# Designing a minibinder against an HTH cro/C1-type domain

How can a binder grip a surface where charges and small nonpolar patches lie side by side? That was the problem posed by this HTH cro/C1-type domain-containing protein. Its site combined helical stretches rich in arginine, lysine and glutamate with a short glycine–valine–leucine loop. Charged groups give up favorable contacts with water on binding and need partners in return, while nonpolar groups need a close fit.

Target sequence: MLLGERIRELRAEHGVLQRQLAALLEIDTPMFSKIERGDRRAKRTQVIQLAEYFKIDKNELLTLWLADKVLDAVEDEDELKHDAIEVAQKKIG

Starting binder, 91 residues: HRRERIRLAARLAVLQGRDVAYTEELAALYAILNRLKRRLSRAGSHSHDGRFLRRRIRRLKARIAIWMRLDIEVEDQIAQVEEQQAALAAQ

Predicted complex (target, then binder):
């Protein structure tokens, strides 16, 4: 959902419609809408295409895209998610 | 199938018109927001002018949130109509 919220903000700021980005990514508008809502995960290549379109650092969007994966992995782990993330963070540094 | 295709196309056209209008309003509001943020940066956040600009920015962000909610709803309806069009075409 972090990626989708950022894409929606960028679209609004740039006056861009969902169907325009759907055409850019060569998918239909319902599929783009699902990606933006967080009901479907974008492909890494699609995230890079969006960053290029908006002329922003791809790492900004890729970071959100990866964070969404992490959040999804621990979504239903209310008791363990903080501990799991802390262990992972310590391993990374 | 023909009547339903025409009905869906008419509905889609209405929704797309709203989406364009809301998208244009949001872009205009963001242009104002970005101008205020640049002014705040020049004035300094804790100056007299900076406090005034921060208040204006907060109000503008609230307005953007309202328009964003409207745009999200219309875009969800567009996606639903387009899914219905695709399902009808597959019959």
């Amino acid at each position: 959902m972090l990626l989708g919220e950022r894409i929606r903000e960028l679209r609004a700021e740039h006056g861009v419609l969902q169907r325009q980005l759907a055409a850019l990514l060569e998918i239909d508008t319902p599929m783009f809408s699902k990606i933006e809502r967080g009901d479907r995960r974008a492909k890494r290549t699609q995230v890079i295409q969006l960053a290029e379109y908006f002329k922003i650092d791809k790492n900004e969007l890729l970071t959100l895209w990866l964070a969404d994966k992490v959040l999804d992995a621990v979504e239903d782990e209310d008791e363990l998610k903080h501990d799991a993330i802390e262990v992972a963070q310590k391993k990374i540094g | 199938h023909r009547r339903e295709r025409i009905r869906l196309a008419a509905r889609l056209a209405v929704l797309q018109g709203r989406d364009v209008a809301y998208t244009e309003e949001l872009a205009a509001l963001y242009a104002i927001l970005n101008r205020l943020k640049r002014r705040l940066s020049r004035a300094g956040s804790h100056s007299h002018d900076g406090r005034f600009l921060r208040r204006r920015i907060r109000r503008l962000k609230a307005r953007i949130a309202i328009w964003m909610r409207l745009d999200i709803e219309v875009e969800d309806q567009i996606a639903q109509v387009e899914e219905q069009q695709a399902a009808l075409a597959a019959q």

The structures here were modeled and the effects on binding estimated from them, without experimental testing.

At the start, binder helix 1 ran past the target's A12, E13 and G15–L17 loop. Helix 2 faced the target's R8, R11, Q18 and the stretch from T29 to R37. Each trial mutated the running best, which was initially the starting binder.

## Trial 1: D19→E

With D19→E, the binder's predicted affinity for the target fell sharply. The aspartate, on helix 1, had rested against L17 in the target's loop. Glutamate kept the charge and added one methylene, yet the variant could not be placed reliably, leaving the cause unclear.

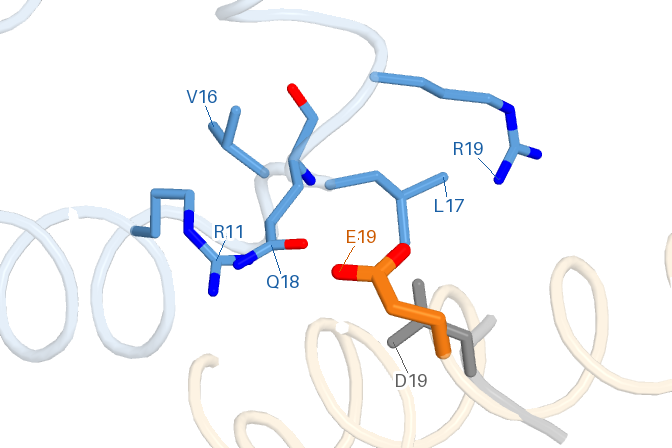
D19→E overlaid on the earlier pose near target L17 and R19, with the old side chain gray, the new one orange and target residues blue. Dashes in these pictures mark polar contacts in a single prediction; only those that persist from model to model count as bonds in the text.

## Trial 2: E82→H

With E82→H, the modeled complex seemed far more loosely bound. This helix 2 glutamate had hydrogen-bonded to target T29 and lain against T29 and P30. No dependable pose emerged with histidine, whose rigid, polar ring may have fitted that patch poorly.

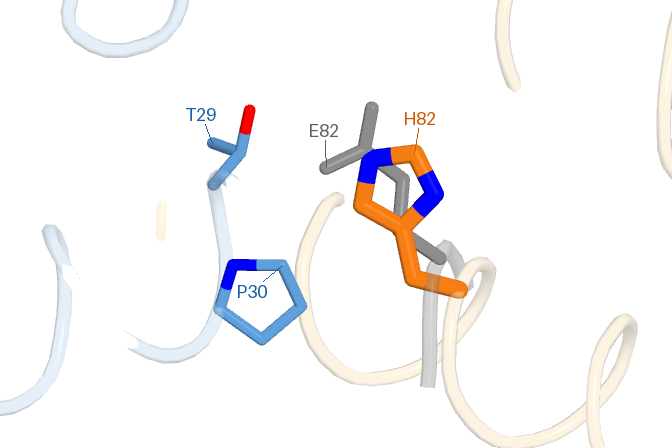
E82→H superposed on the earlier pose, beside target T29 and P30.

## Trial 3: E75→Q/E82→T

Against E75→Q/E82→T, the running best was predicted to be much the better binder. E75, on helix 2, had formed a salt bridge with target R11 and touched Q18, although it also lay near the like-charged E36. Glutamine removed that charge, while threonine shortened the side chain facing target T29 and P30. The pose became uncertain, and neither mutation could be blamed individually.

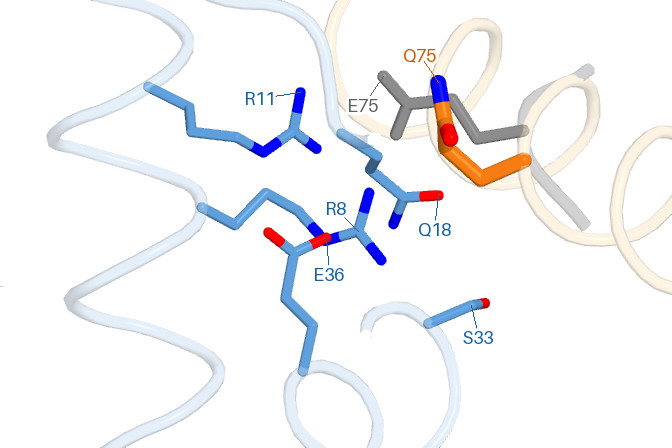
E75→Q overlaid on the earlier pose, with target R11, Q18 and E36.

## Trial 4: E75→Y

Computed binding after E75→Y deteriorated severely. Tyrosine put a bulky, neutral ring where the carboxylate had paired with target R11. There was no trustworthy pose to inspect, but losing the ion pair was a plausible cause.

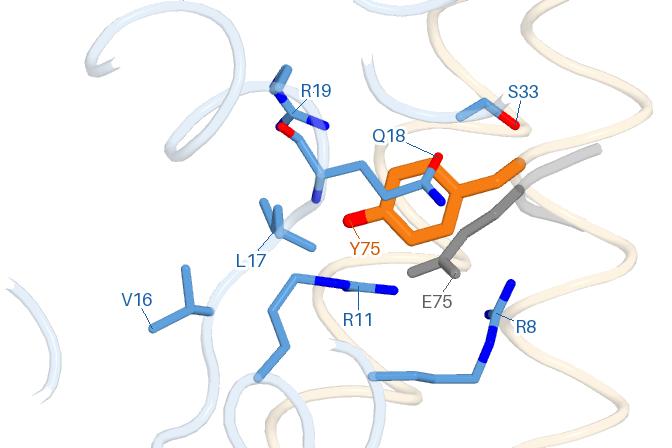
E75→Y set into the earlier pose near target R8, R11 and Q18.

## Trial 5: A27→K

In silico, the A27→K variant's affinity improved over the running best. On helix 1, alanine had only grazed target A12, E13 and G15. Lysine lay against target H14 and G15, and its backbone hydrogen-bonded to that of target A12, while binder D19 slipped from target L17. No salt bridge appeared, so the benefit probably came from lysine's long chain covering the start of the loop. K27 was carried forward.

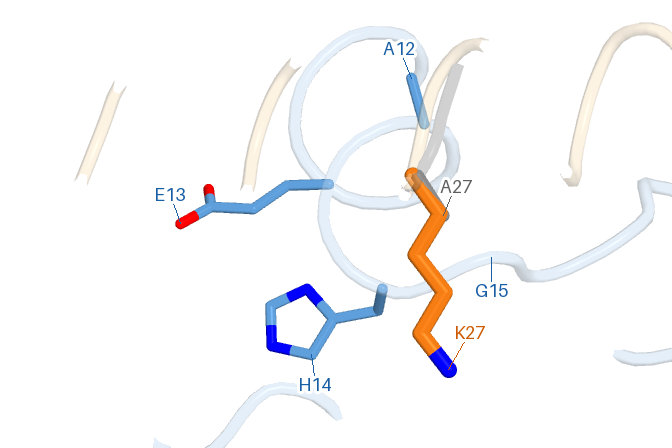
A27→K beside target A12, E13, H14 and G15.

## Trial 6: I72→Q/E82→R

With I72→Q/E82→R, predicted affinity dropped steeply. I72, on helix 2, had leaned on target R8, whose side chain offers a hydrocarbon stem as well as a charge. Glutamine made that partner polar, and arginine reversed the charge next to target T29 and P30. Either could have hurt, and the unresolved pose did not distinguish them.

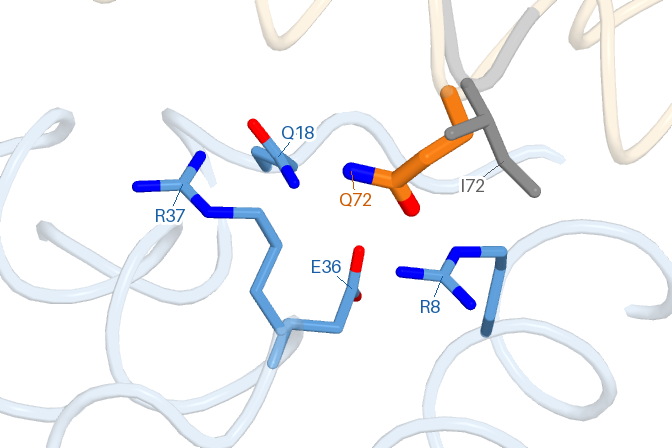
I72→Q superposed on the earlier pose, with target R8, E36 and R37.

## Trial 7: D19→G

With D19→G, the complex seemed much less tightly bound in the model, and its arrangement was uncertain. By then D19 only brushed target L17, so lost contact explained little. Glycine's flexibility may have weakened helix 1, or the negative charge may have mattered at a distance.

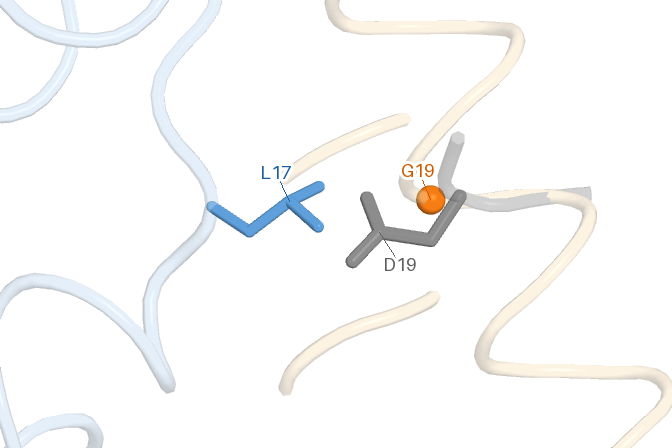
D19→G overlaid on the earlier pose beside target L17.

## Trial 8: E75→F

Compared with E75→F, the running best was expected to remain by far the stronger binder. Phenylalanine could neither pair with target R11 nor offer a polar group near Q18. As with tyrosine, no reliable pose resulted, suggesting that an aromatic ring was a poor substitute for this carboxylate.

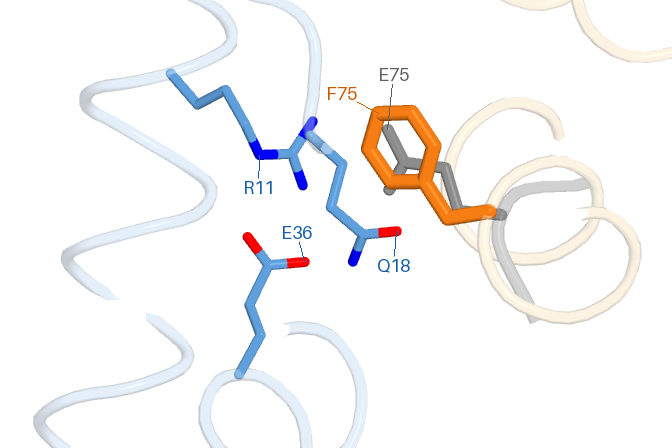
E75→F with target R11, Q18 and E36.

## Trial 9: T23→I

Predicted binding after T23→I improved. Both residues, on helix 1, packed against target G15 and L17, so the partners were unchanged. Isoleucine kept threonine's branching but traded its hydroxyl for more hydrocarbon, which probably suited the leucine and the exposed surface at glycine. I23 joined K27 in the running best.

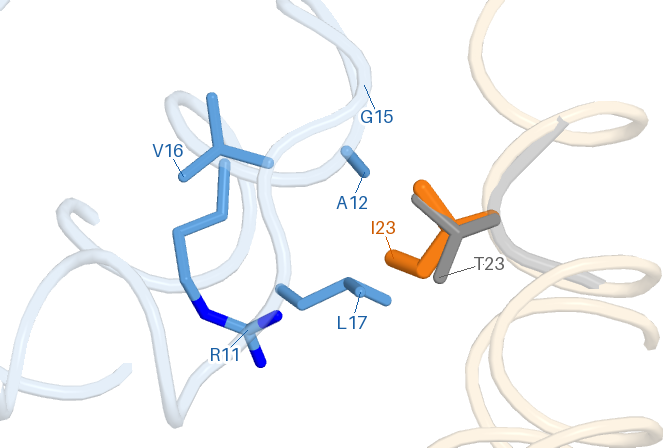
T23→I against the target's G15, V16 and L17.

## Trial 10: K27→A

In silico, the K27→A variant's affinity declined greatly relative to the running best. Restoring alanine removed the packing on target H14 and G15 and the backbone hydrogen bond to A12, leaving only glancing contacts. Alanine has the same backbone groups, so lysine's side chain presumably helped seat the helix where that bond could form.

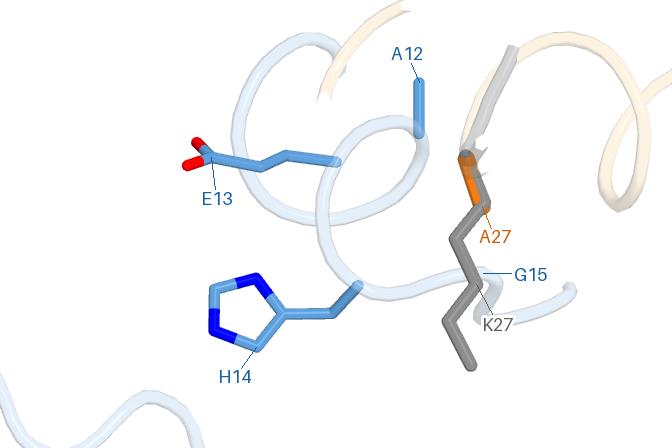
K27→A next to target A12, E13, H14 and G15.

## Trial 11: D19→E/I23→V

With D19→E/I23→V, the binder's computed affinity fell. Yet E19 reached further than aspartate, packing on target L17 and forming a salt bridge with target R19, and binder E75 gained a hydrogen bond to target Q18. V23 still met target G15 and L17. The contacts thus did not explain the decline. Valine may have covered the loop less fully, but it was not tested alone.

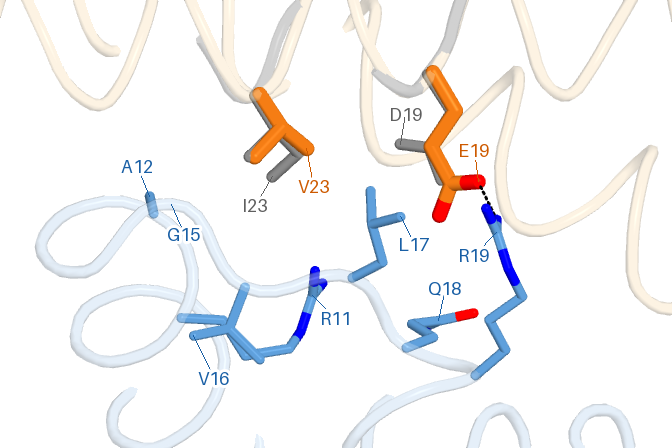
D19→E/I23→V near target G15, L17, Q18 and R19.

## Trial 12: Q16→R

With Q16→R, the modeled complex seemed far looser. This helix 1 glutamine had made only fleeting contact with target R19. The variant had no well-defined pose, but repulsion between two arginines would be a reasonable explanation.

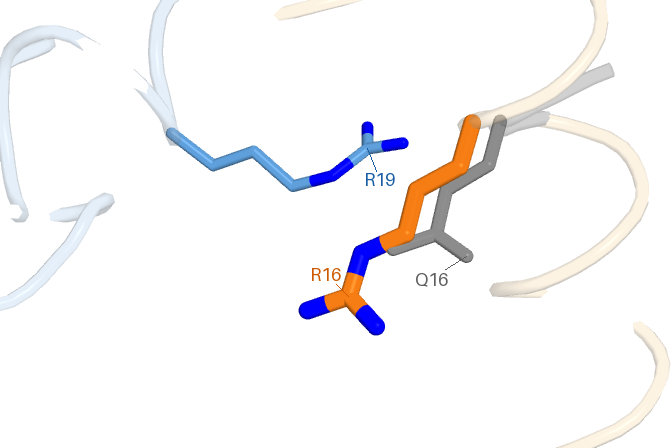
Q16→R placed on the earlier pose, with target R19.

## Trial 13: M68→E

Set beside M68→E, the running best was predicted to bind much more strongly. The helix 2 methionine had packed against target R8 and A12, which glutamate hardly reached, and no salt bridge to R8 formed. Binder Y30 gained contact with target E9, while binder E82 lost its hydrogen bond to target T29. A nearby arginine did not guarantee a home for an acid: this spot seemed to prefer nonpolar packing.

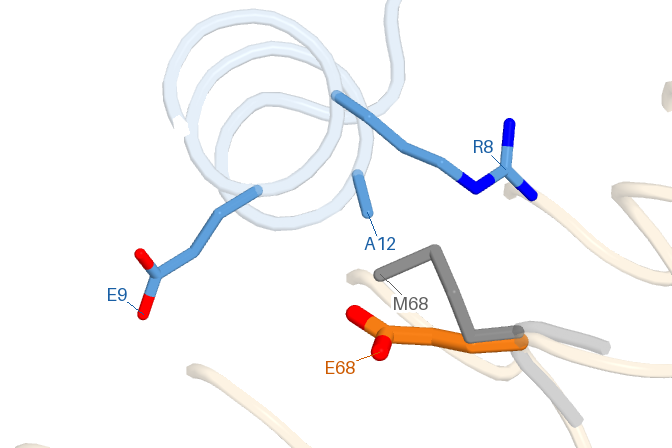
M68→E near target R8, E9 and A12.

## Trial 14: D19→R

Modeled binding after D19→R deteriorated drastically. Aspartate had only skimmed target L17, and the arginine variant's placement was unreliable. A positive charge near the target's own R19 could have been repulsive, although charge could not account for the earlier loss with glutamate here.

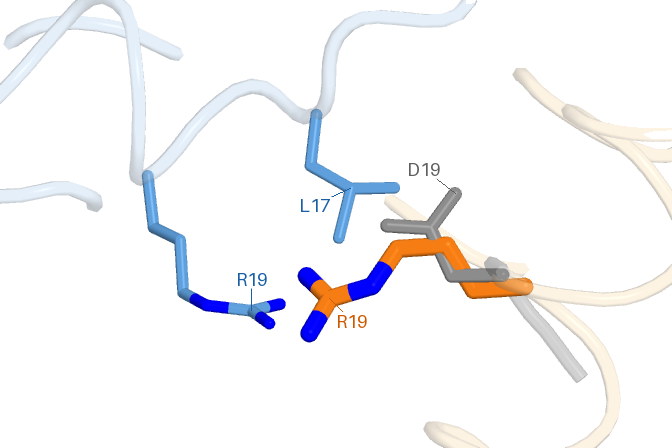
Binder D19→R with target L17 and R19.

## Trial 15: E75→K

In silico, the E75→K variant's affinity dropped far below that of the running best. Lysine might have complemented target E36, but it also replaced the salt bridge to target R11 with a pairing of like charges. The model settled on no clear pose. Together with the earlier substitutions, this suggested that satisfying R11 mattered more than relieving repulsion from E36.

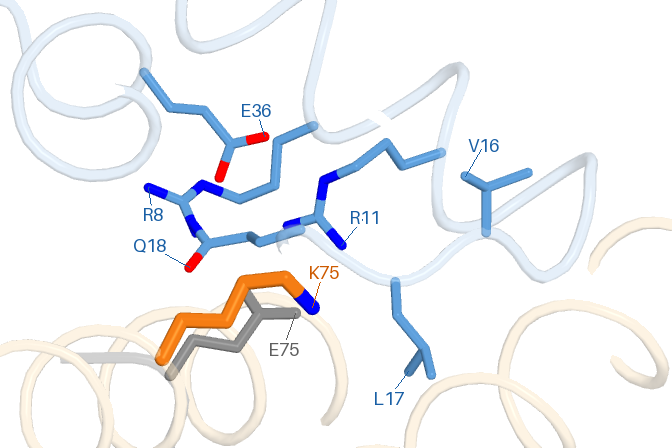
E75→K overlaid on the earlier pose, with target R11, Q18 and E36.

## Trial 16: E83→V

With E83→V, predicted affinity stayed about where it was. Valine kept this helix 2 position's contact with target P30 but gave up the salt bridge to target K34. That ion pair may have been worth little in competition with water, or nonpolar contact may have compensated. The running best kept E83.

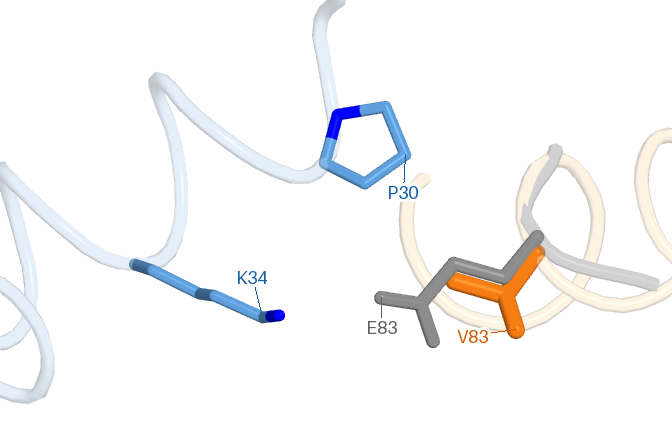
E83→V beside target P30 and K34.

## Trial 17: D19→E/E82→L

With D19→E/E82→L, the modeled complex seemed more tightly bound. E19 again packed on target L17 and paired with target R19. L82 gave up the hydrogen bond to target T29 but still lay against T29 and P30, whose methyl group and ring plausibly suited leucine. Binder M68 lost contact with target A12.

Both mutations were carried forward, and neither could take sole credit. D19→E had appeared in two less favorable variants, so its value may have depended on the rest of the binder.

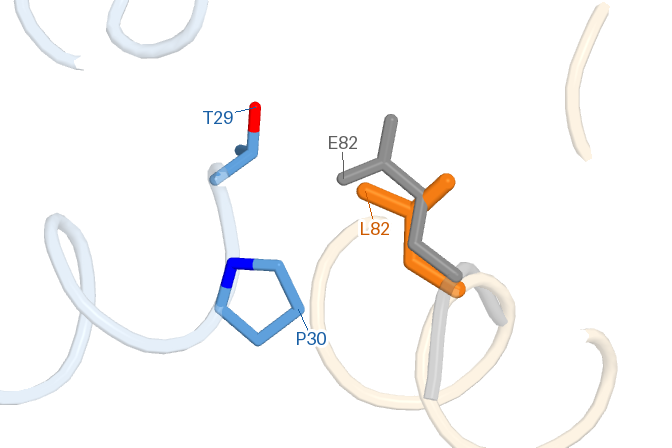
E82→L against target T29 and P30.

## Trial 18: M68→G/E75→A

Against M68→G/E75→A, the running best was expected to be much the tighter binder. G68 made no lasting target contact where methionine had met R8. A75 lost the salt bridge to target R11 and only grazed Q18 and S33. Binder I23 gained contact with target A12, apparently too little to offset two truncations whose separate costs remained unknown.

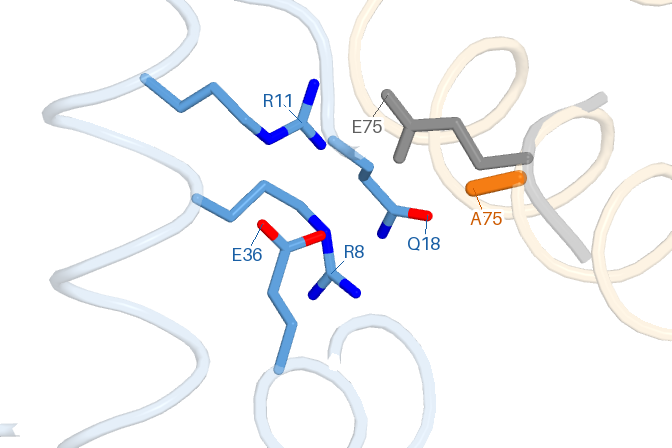
E75→A with target R8, R11, Q18 and E36.

## Trial 19: E75→W

Computed binding after E75→W deteriorated heavily. Tryptophan packed on target Q18 and T29, and binder I23 picked up target A12, but the salt bridge to target R11 was gone. Even a large ring that found contacts seemed unable to replace the charge.

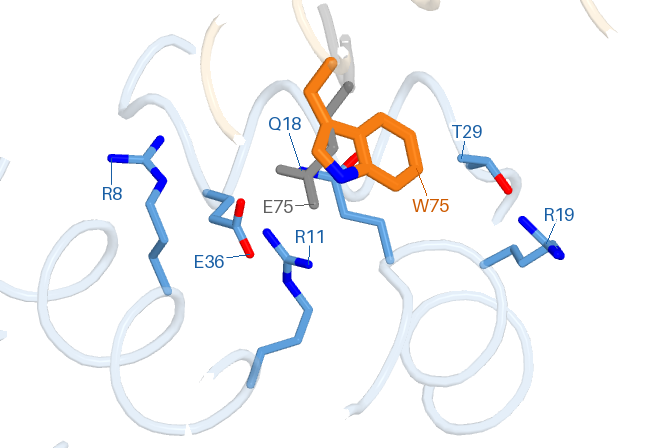
E75→W among target R11, Q18, T29 and E36.

## The best design: D19→E/T23→I/A27→K/E82→L

The best design came from trial 17. It was predicted to bind far more strongly than the starting binder, and its interface was modeled with confidence.

Final sequence: HRRERIRLAARLAVLQGREVAYIEELKALYAILNRLKRRLSRAGSHSHDGRFLRRRIRRLKARIAIWMRLDIEVEDQIAQVLEQQAALAAQ

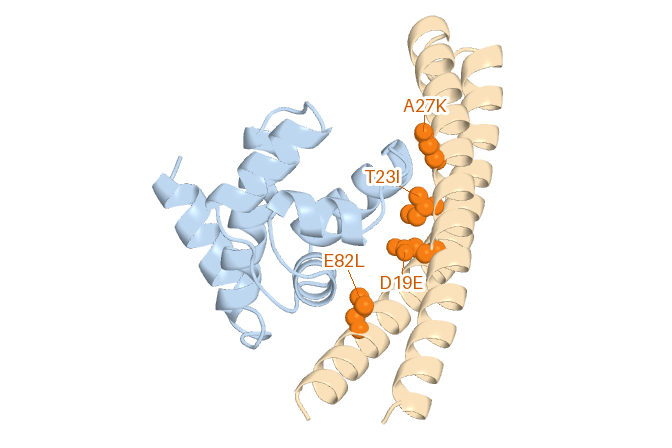
The whole final complex, with the target pale blue, the binder pale orange and the side chains that differ from the start as orange spheres.

## What this target wants from a binder

On helix 1, the predictions favored covering the target's loop: isoleucine at binder position 23 against G15 and L17, and a long side chain, lysine, at 27 against H14 and G15. Glutamate at 19, paired with target R19, was favored only in a design that also had leucine at 82. Binder V20, L26, Y30 and N34 contacted target L17, A12 and E13 but were never varied.

On helix 2, the clearest preference was for glutamate at 75, opposite target R11; every variant lacking it was predicted to bind much more weakly. Methionine at 68 was favored for packing on target R8, with I72 alongside, though I72 was never changed alone. Facing target P30, position 82 accepted leucine and 83 accepted either glutamate or valine. The salt bridge from binder D76 to target R37 went untested.

The predictions argued against arginine at 16 or 19, glycine at 19, alanine at 27, glutamate at 68, histidine at 82, and aromatic or positive side chains at 75. Overall, they favored a binder that keeps a carboxylate on target R11 and lays hydrocarbon over the loop and the other small nonpolar patches around it.